Interviewer: The target is the bacterial molybdopterin synthase catalytic subunit: MIAEITRAKIDGWRFDLRAHPQPQAGAEVVFTGVVRDTEGGRRIGALVYEHYEGMAQKELEKLALGAAERFGILDLRCVHRVGVIPVHEAAIVVLVRSKHRAEGFAAASWFMDRLKEVVPIWKTGSREA

The starting antibody Fv, with its heavy chain (HC) and light chain (LC) each numbered sequentially, is: VH: EVQLQQSGPELVRPGASMKISCKASGYTLATSFNNWVKQSHGKNLEWIGLIFLAKGGTSYNQKFKGKATLTVDKSSSTAYMELLSLTSEDSAVYYCARLEFVVNKGFLFLYWGQGTTLTVSS VL: QAVVTQESALTTSPGETVTLTCRSSTGAVTTSNYANWVQEKPDHLFTGLIGGTSNRLPGVPARFSGSLIGDKAALTITGAQTEDEAIYFCALDYDGVWVFGGGTKLTVL

Co-folded model of the target and the binder:
């Protein structure tokens, strides 16, 4: 399980499956959270995210391990971007590998819900279009 | 102006549990963390833990894991600390403190509650 | 587990400049520790003074300043006043775990 927080662009981020083979995996679920062109009914050009450095990393790692324990998945990897994130760029990418698709979808959904509920990563504002 | 109001003093028996509340009068910022601090007889301050008010994520001093549980009721903007299996060593004044993130300044302990005196006696 | 160390007591006089220090057992204090300074006055009145190393909180007199001096965080009172007699605590953040120092009793004679 790997969780990262970065200010770098993460669009097209993918885990190199050949470097980390998982022959038991029959499913790969990828979720990409992308910045939309509206926020609170207003058009925007970017969202601004900040985080509680250190604590946010620890909380993400706990959730990744919790997803594995709760759903019996094989692997979960997550990269969350912070700072100024332009519209159409990725704020988060989550990759889940599992034997079958059902637990992969369930784990990805649960992970995202818990992330939004407990992880100290937040929006500090937006930029105009 | 934000004011932190804590629940009143408590006298409890050993082995009991109790819950202290901390409510802000005013608007809670999305980047606020409610902290709990113990002051024992004398001047020592011990940080117990914090909770991210917007979401509910927590961080604890290892010494207080299993002793303290932090929760928040978002509908009333009230933070709680529950203390378990009380002993005379838990007798102290407990403060809530609001830690806030301010862009370009970092983390600031902006507001402190008035304290809650806990006395544990047989 | 980190230990945060402060002078136990300091004495100064009105008009003098005094500096309180805050040392970390883990090494040099940096801006990543977000040093905070909190004043305790009689009847358990806690008031935040400085946060994020050097940022004065709203309403705090300009004579209070925060900085890093050598390997320590520091609170400097430039032109101390009799009302500044109090206990001063520093607090340091270690990736979401805060540690308070033992407090410095400042006497202003």
């Amino acid at each position: 399980m790997i969780a990262e927080i970065t200010r770098a662009k993460i669009d097209g981020w993918r885990f190199d499956l050949r470097a980390h083979p998982q022959p038991q995996a029959g499913a790969e679920v990828v979720f990409t959270g992308v910045v939309r062109d509206t926020e609170g009914g207003r058009r925007i050009g970017a969202l601004v995210y900040e985080h509680y450095e250190g604590m946010a990393q620890k909380e993400l790692e706990k959730l990744a391990l919790g997803a594995a324990e709760r759903f019996g998945i094989l692997d979960l990897r997550c990269v969350h971007r912070v700072g100024v994130i332009p519209v159409h760029e990725a704020a988060i990418v989550v990759l889940v590998r599992s034997k079958h698709r059902a637990e992969g979808f369930a784990a990805a959904s649960w992970f995202m819900d818990r992330l939004k509920e407990v992880v100290p990563i937040w929006k500090t504002g937006s930029r105009e279009a | 102006e934000v004011q932190l109001q804590q629940s009143g003093p408590e006298l409890v028996r050993p082995g009991a549990s109790m819950k202290i509340s901390c409510k802000a009068s005013g608007y809670t910022l999305a980047t606020s963390f409610n902290n709990w601090v113990k002051q024992s007889h004398g001047k020592n301050l011990e940080w117990i833990g914090l909770i991210f008010l917007a979401k509910g994520g927590t961080s604890y001093n290892q010494k207080f894991k299993g002793k303290a549980t932090l929760t928040v009721d978002k509908s009333s903007s009230t933070a709680y600390m529950e203390l378990l299996s009380l002993t005379s060593e838990d007798s102290a004044v407990y403060y809530c403190a609001r830690l806030e993130f301010v862009v370009n300044k970092g983390f600031l302990f902006l507001y402190w509650g008035q304290g809650t005196t806990l006395t544990v006696s047989s | 587990q980190a230990v945060v160390t402060q002078e136990s007591a300091l004495t100064t006089s009105p008009g003098e400049t005094v500096t309180l220090t805050c040392r970390s057992s883990t090494g040099a204090v940096t801006t990543s520790n977000y040093a905070n300074w909190v004043q305790e006055k009689p009847d358990h009145l806690f008031t935040g003074l400085i946060g994020g190393t050097s940022n004065r909180l709203p309403g705090v007199p300009a004579r209070f300043s925060g900085s890093l001096i050598g390997d320590k965080a520091a609170l400097t009172i430039t032109g101390a006043q009799t009302e500044d007699e109090a206990i001063y605590f520093c607090a340091l953040d270690y990736d979401g775990v805060w540690v308070f120092g033992g407090g410095t009793k400042l006497t202003v004679l």

Designer: All the structures and binding outcomes here are computed, and none is measured.

Interviewer: The first step is HC F101L, in CDR-H3, where the phenylalanine rests against the target's Glu50 and Trp122. Does it make the binder less effective?

Designer: Yes, it is predicted to be less effective. Leucine keeps Trp122 but loses Glu50, and a new hydrogen bond from HC Lys55 to the backbone of target Leu115 doesn't compensate. The smaller side chain probably gives up surface without finding another partner.

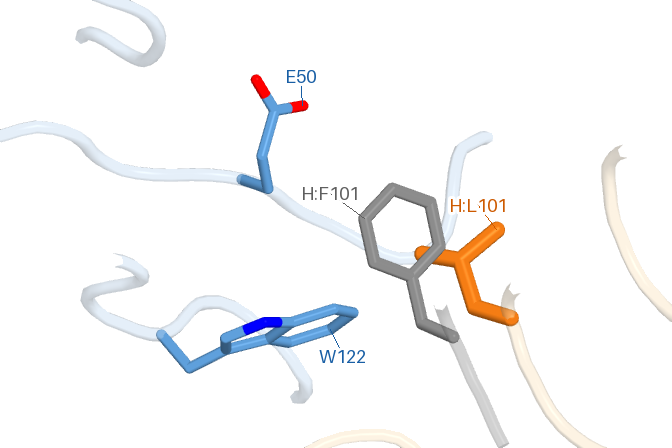
HC F101L beside target Glu50 and Trp122, with the old side chain gray, the new one orange and the target's residues blue. Here and below, any dashes link polar atoms that lie close in one sampled model; the text goes by what most predictions agree on, which may be fewer bonds.

Interviewer: HC Lys55, in CDR-H2, lies along target Lys116, Glu117 and Val118 and hydrogen-bonds to the backbone of Val119 and Ile121. Is K55W an upgrade?

Designer: No, a large predicted downgrade, with no reliable placement on the target. Lysine's slim, positively charged tip suits the backbone carbonyls near the end of a helix, and a bulky indole probably can't take over that job.

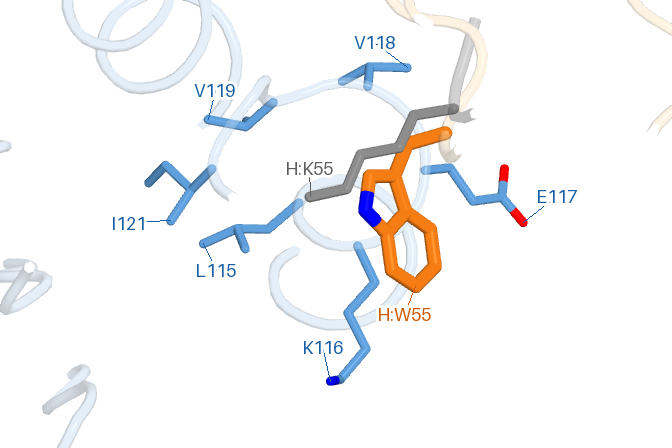
HC K55W with the target stretch from Leu115 to Val119, and Ile121.

Interviewer: HC Phe52 covers target Pro120 and Trp122, and HC Ser59 touches target Met55. Do F52A and S59F together loosen the hold?

Designer: Yes, the predicted hold is much reduced, and the binding position becomes uncertain. Alanine may leave a hydrophobic gap while phenylalanine crowds Met55, but either swap could be responsible.

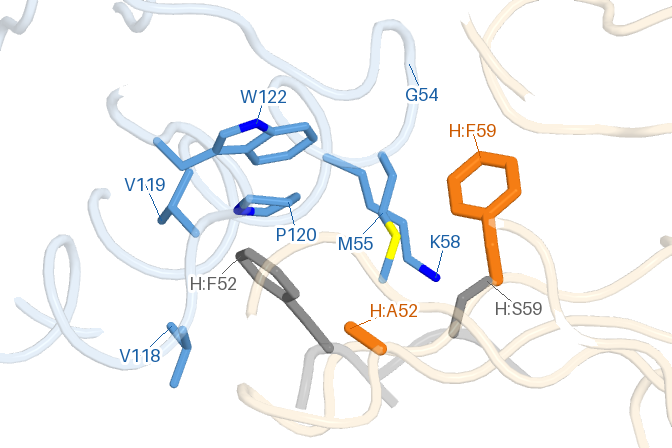
HC F52A and S59F with target residues including Met55, Pro120 and Trp122.

Interviewer: Next come HC G57A and T58H. The glycine grazes target Met55 and Val118, and the threonine grazes target Met55, Glu59 and Lys62. Is the binder less effective?

Designer: No, it is predicted to be more effective, and this becomes the reference. HC Ala57 settles against target Val118 and Pro120, while HC His58 stays peripheral. HC Gly56 gains a backbone-to-backbone hydrogen bond with target Glu117, and HC Lys55 trades its packing against target Lys116 and Val118 for a bond to the Lys116 backbone. The added methyl plausibly fills a small hollow, though the pair shares the credit.

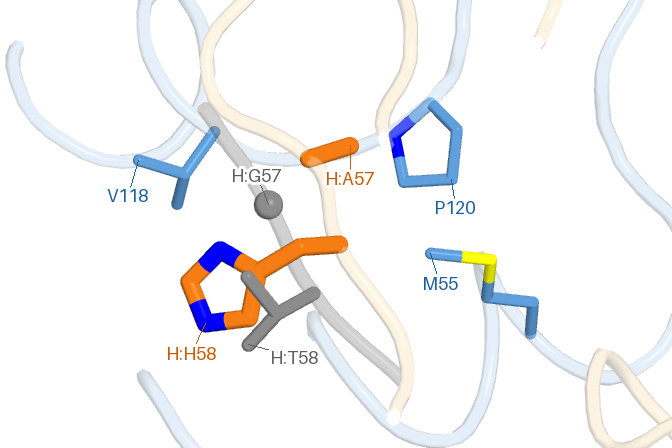
HC G57A and T58H near target Met55, Val118 and Pro120.

Interviewer: Is HC F52L with HC F107I an upgrade? The old rings meet target Pro120 and Trp122, and target Tyr52, respectively.

Designer: No, more of a sidegrade in the predictions, so the reference stays. Both replacements keep those partners. Nearby contacts shuffle: HC Ala30 gains a backbone hydrogen bond to target Trp122, for instance, while HC Ala57 loses target Pro120. Hydrophobic bulk may matter more than aromaticity here, unless the swaps offset each other.

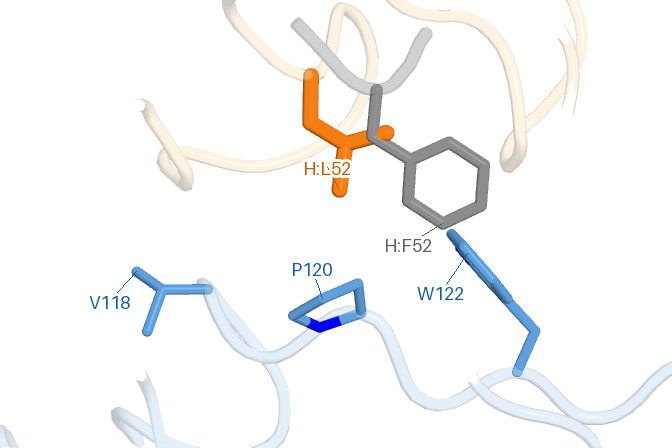
HC F52L beside target Val118, Pro120 and Trp122.

Interviewer: HC Ala57 sits against target Val118 and Pro120. Does A57L reduce the hold?

Designer: Yes, the modelled hold drops sharply. Leucine touches target Met55, Glu59 and Pro120, but the binder shifts. HC Leu50 leaves target Met55, and the hydrogen bonds from HC Lys55 to target Lys116 and from LC Asp95 to target Lys58 disappear. Leucine seems too large for the space.

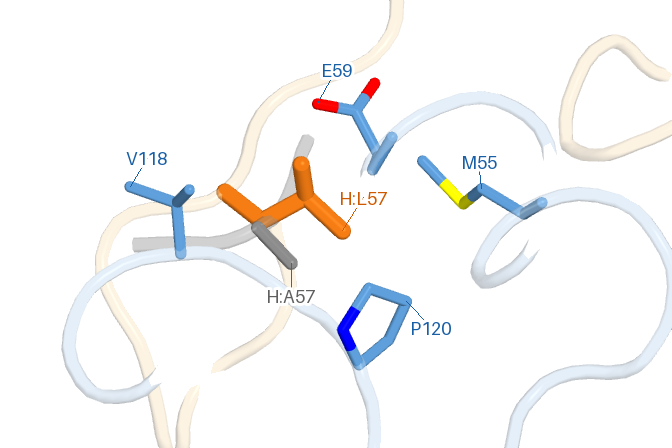
HC A57L among target Met55, Glu59, Val118 and Pro120.

Interviewer: LC Tyr94, in CDR-L3, only brushes target Lys58. Does Y94L make the binder less effective?

Designer: Yes, far less effective by prediction. Leucine makes no consistent target contact, and neighboring LC Asp95 loses target Gly54, though HC Lys55 regains target Val118. The contacts hardly explain so large a drop; perhaps the tyrosine supports its loop's shape.

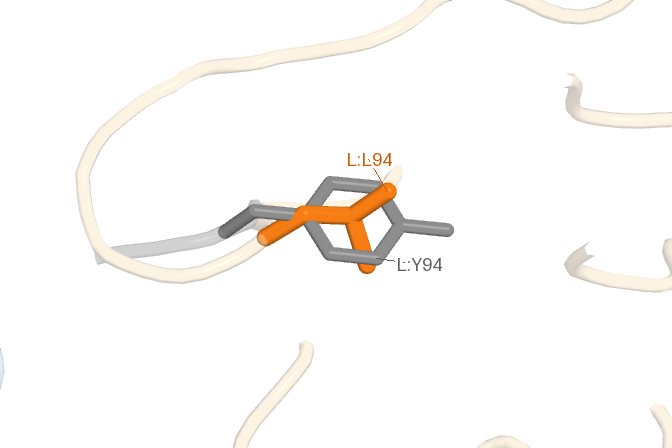
LC Y94L, with no target residue close enough to be drawn.

Interviewer: Now HC F101I comes with LC Y34F. The phenylalanine touches target Glu50 and Trp122, and the CDR-L1 tyrosine skims target Glu53. Is that an upgrade?

Designer: Yes, a predicted upgrade, and the new reference. HC Ile101 and HC Leu99 now both meet target Tyr52, and LC Phe34 lies against target Glu53. HC Lys55 moves its packing from target Glu117 to Val119. A fuller hydrophobic surround for Tyr52 may help, as may a closer fit without the hydroxyl, but neither swap is isolated.

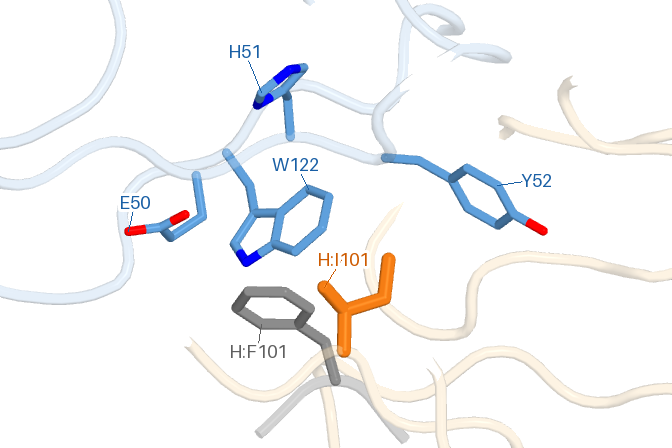
HC F101I with target Glu50, His51, Tyr52 and Trp122.

Interviewer: LC Asp95 touches target Gly54 and Lys58, with a backbone hydrogen bond to the latter, and HC Ile101 touches target Tyr52. Do HC I101Y and LC D95V weaken the hold?

Designer: Yes, the computed hold is greatly reduced. HC Tyr101 faces target Glu50 and Trp122 instead of Tyr52, which HC Leu99 also loses. LC Val95 keeps its neighbors but not the hydrogen bond. Uncovering Tyr52 and removing a negative charge beside Lys58 are both plausible costs.

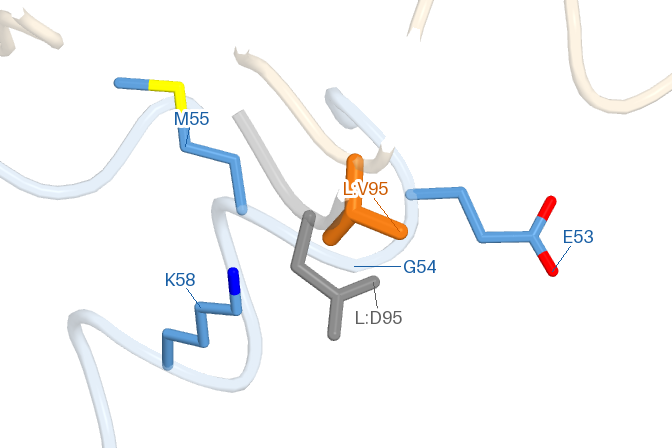
LC D95V beside target Glu53, Gly54, Met55 and Lys58.

Interviewer: In this reference, HC Ala57 rests on target Pro120. Does A57M make the binder less effective?

Designer: Yes, it is expected to be much less effective. Methionine adds target Met55, but HC Phe33 loses target Pro120, HC Leu50 loses Met55, and HC Lys55 loses its packing against target Val119. Even a flexible long side chain appears to displace its neighbors here.

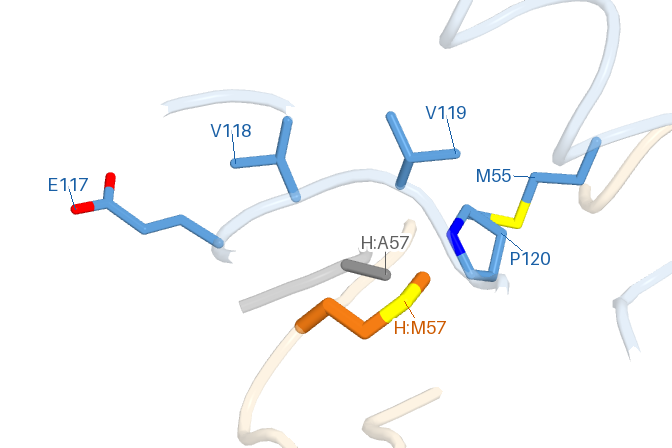
HC A57M near target Met55 and Glu117 through Pro120.

Interviewer: HC Lys55 bonds to the backbone of target Lys116, Val119 and Ile121, and HC Ala57 touches target Pro120. Is K55E with A57I an upgrade?

Designer: No, a steep predicted downgrade, without a dependable binding position. Glutamate can't donate hydrogen bonds to carbonyls and would likely be repelled by them. Isoleucine's bulk may add to the cost.

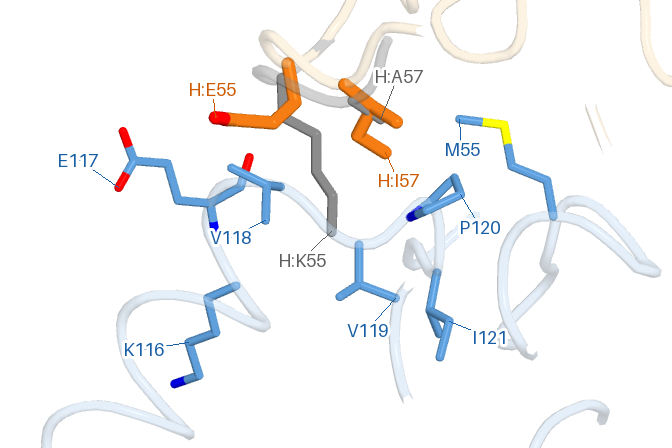
HC K55E and A57I laid onto the earlier design's pose, near target Met55 and Lys116 through Ile121.

Interviewer: LC Trp98 hydrogen-bonds to target Tyr52. Does W98Y reduce the hold?

Designer: Yes, the predicted hold falls a long way, and the complex is poorly defined. Tyrosine can form hydrogen bonds too, but its hydroxyl sits differently from the indole nitrogen, so exact geometry probably matters.

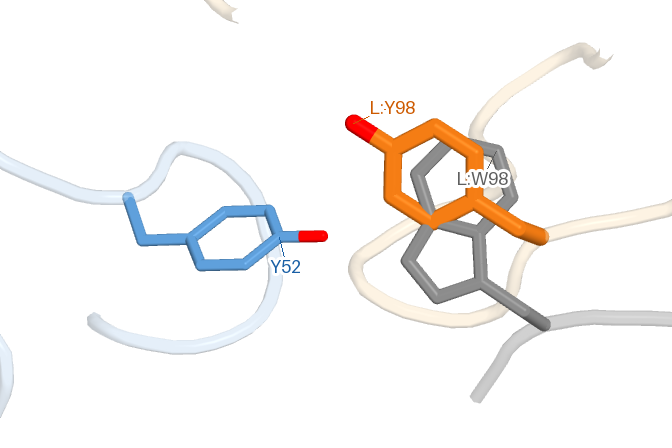
LC W98Y beside target Tyr52.

Interviewer: LC Asp93 both touches and hydrogen-bonds to that same target tyrosine. Does D93W leave the binder less effective?

Designer: Yes, far less effective in the prediction, which finds no convincing fit. The swap removes a compact hydrogen-bond acceptor and probably crowds Tyr52 as well.

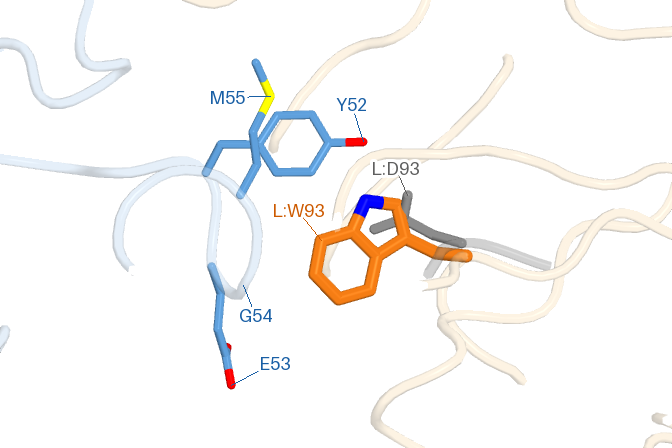
LC D93W laid onto the earlier design's pose, with target Tyr52 through Met55.

Interviewer: HC Leu50 lies against target Tyr52 and Met55, both of which LC Gly96 just grazes. Is HC L50P with LC G96V an upgrade?

Designer: No, a major computed downgrade, and the placement is unreliable. Proline could disturb the binder's strand and remove hydrophobic cover, while valine could strain a tight loop. Their effects can't be separated.

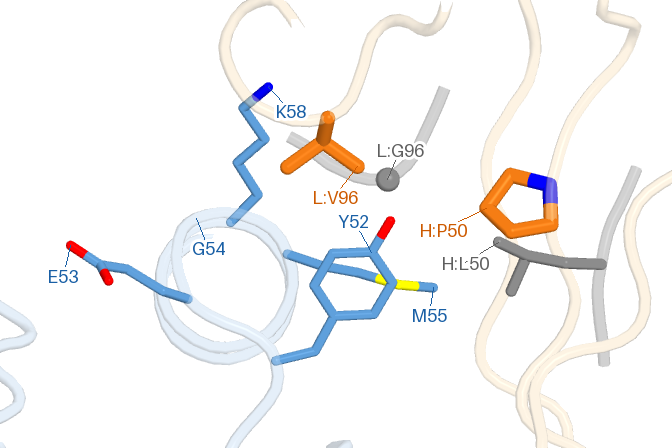
HC L50P and LC G96V with target Tyr52 through Met55, and Lys58.

Interviewer: Do HC K55Y and LC Y94W reduce the hold? The lysine makes its bonds to the target backbone, and the tyrosine lightly touches target Lys58.

Designer: Yes, the expected hold is far weaker, with no trustworthy arrangement of the complex. Losing the lysine's charged tip fits the earlier results there, but LC position 94 has also proved sensitive, so both may contribute.

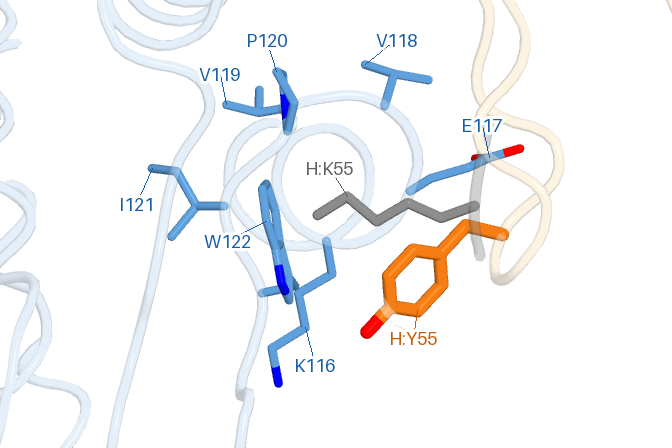
HC K55Y laid onto the earlier design's pose, along target Lys116 through Trp122.

Interviewer: HC Phe107, in CDR-H3, leans on target Tyr52. Does F107M make the binder less effective?

Designer: No, it is predicted to be more effective, and becomes the reference. Methionine keeps the same partner, so the contacts don't explain the gain. Its flexible chain may simply fit the ring more comfortably.

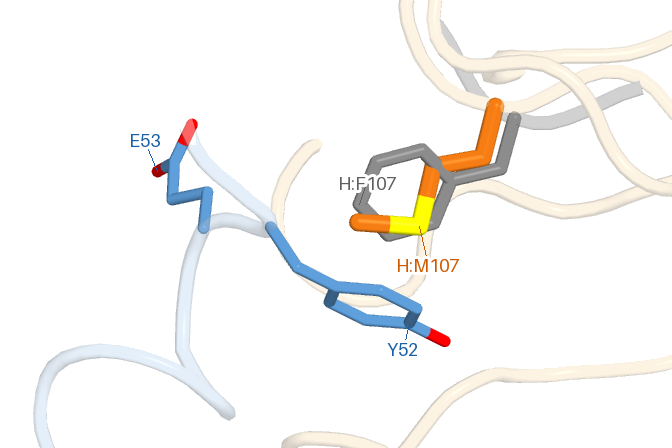
HC F107M beside target Tyr52 and Glu53.

Interviewer: HC Ala57 touches target Pro120, and LC Phe34 touches target Glu53. Is HC A57I with LC F34Y an upgrade?

Designer: No, a predicted downgrade. LC Tyr34 adds a hydrogen bond to Glu53, and HC Ile57 adds target Val118. But HC Phe33 loses Pro120, HC Lys55 stops packing against target Val119, and HC Gly56 loses its bond to target Glu117. That resembles the earlier crowding at HC position 57, though the tyrosine's share is unknown.

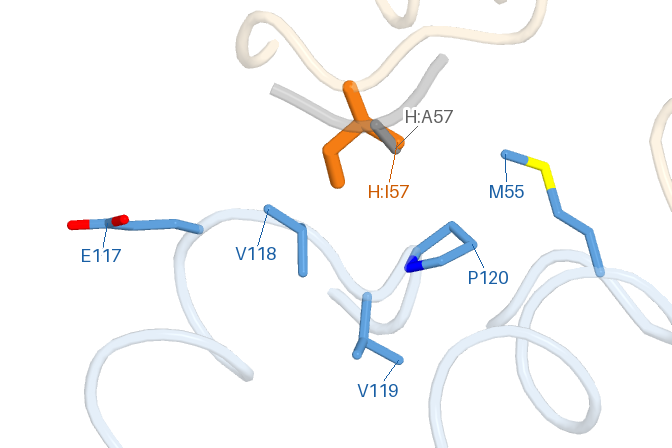
HC A57I near target Met55 and Glu117 through Pro120.

Interviewer: Which design comes out best overall?

Designer: The one carrying HC G57A, T58H, F101I and F107M with LC Y34F. It is predicted to bind far better than the start, with a confidently modelled interface: VH: EVQLQQSGPELVRPGASMKISCKASGYTLATSFNNWVKQSHGKNLEWIGLIFLAKGAHSYNQKFKGKATLTVDKSSSTAYMELLSLTSEDSAVYYCARLEIVVNKGMLFLYWGQGTTLTVSS VL: QAVVTQESALTTSPGETVTLTCRSSTGAVTTSNFANWVQEKPDHLFTGLIGGTSNRLPGVPARFSGSLIGDKAALTITGAQTEDEAIYFCALDYDGVWVFGGGTKLTVL

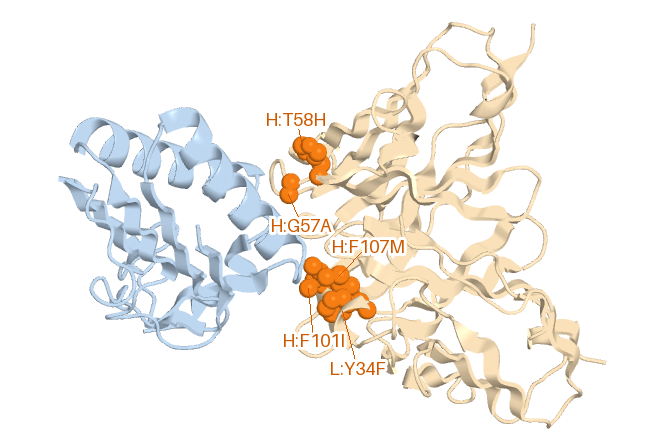
The whole final complex, target pale blue and binder pale orange, with side chains that differ from the start as orange spheres.

Interviewer: What does this target want from a binder?

Designer: The predictions favor enclosing target Tyr52 with hydrophobic side chains, namely HC Phe33, Leu50, Leu99, Ile101 and Met107, while LC Asp93 and Trp98 supply hydrogen bonds. They favor lysine at HC position 55 for the backbone of target Lys116, Val119 and Ile121. Target Pro120 and Trp122 want nonpolar cover, with a small alanine at HC position 57 and a substantial hydrophobic residue at HC position 52. At the edge, the preferred design has LC Phe34 against target Glu53, and LC Tyr94 and Asp95 by target Lys58.

The predictions disfavor anything larger than alanine at HC position 57, aromatic or acidic replacements for HC Lys55, and disturbing CDR-L3, even where it scarcely meets the target. An added contact tends not to pay when it costs the neighbors theirs.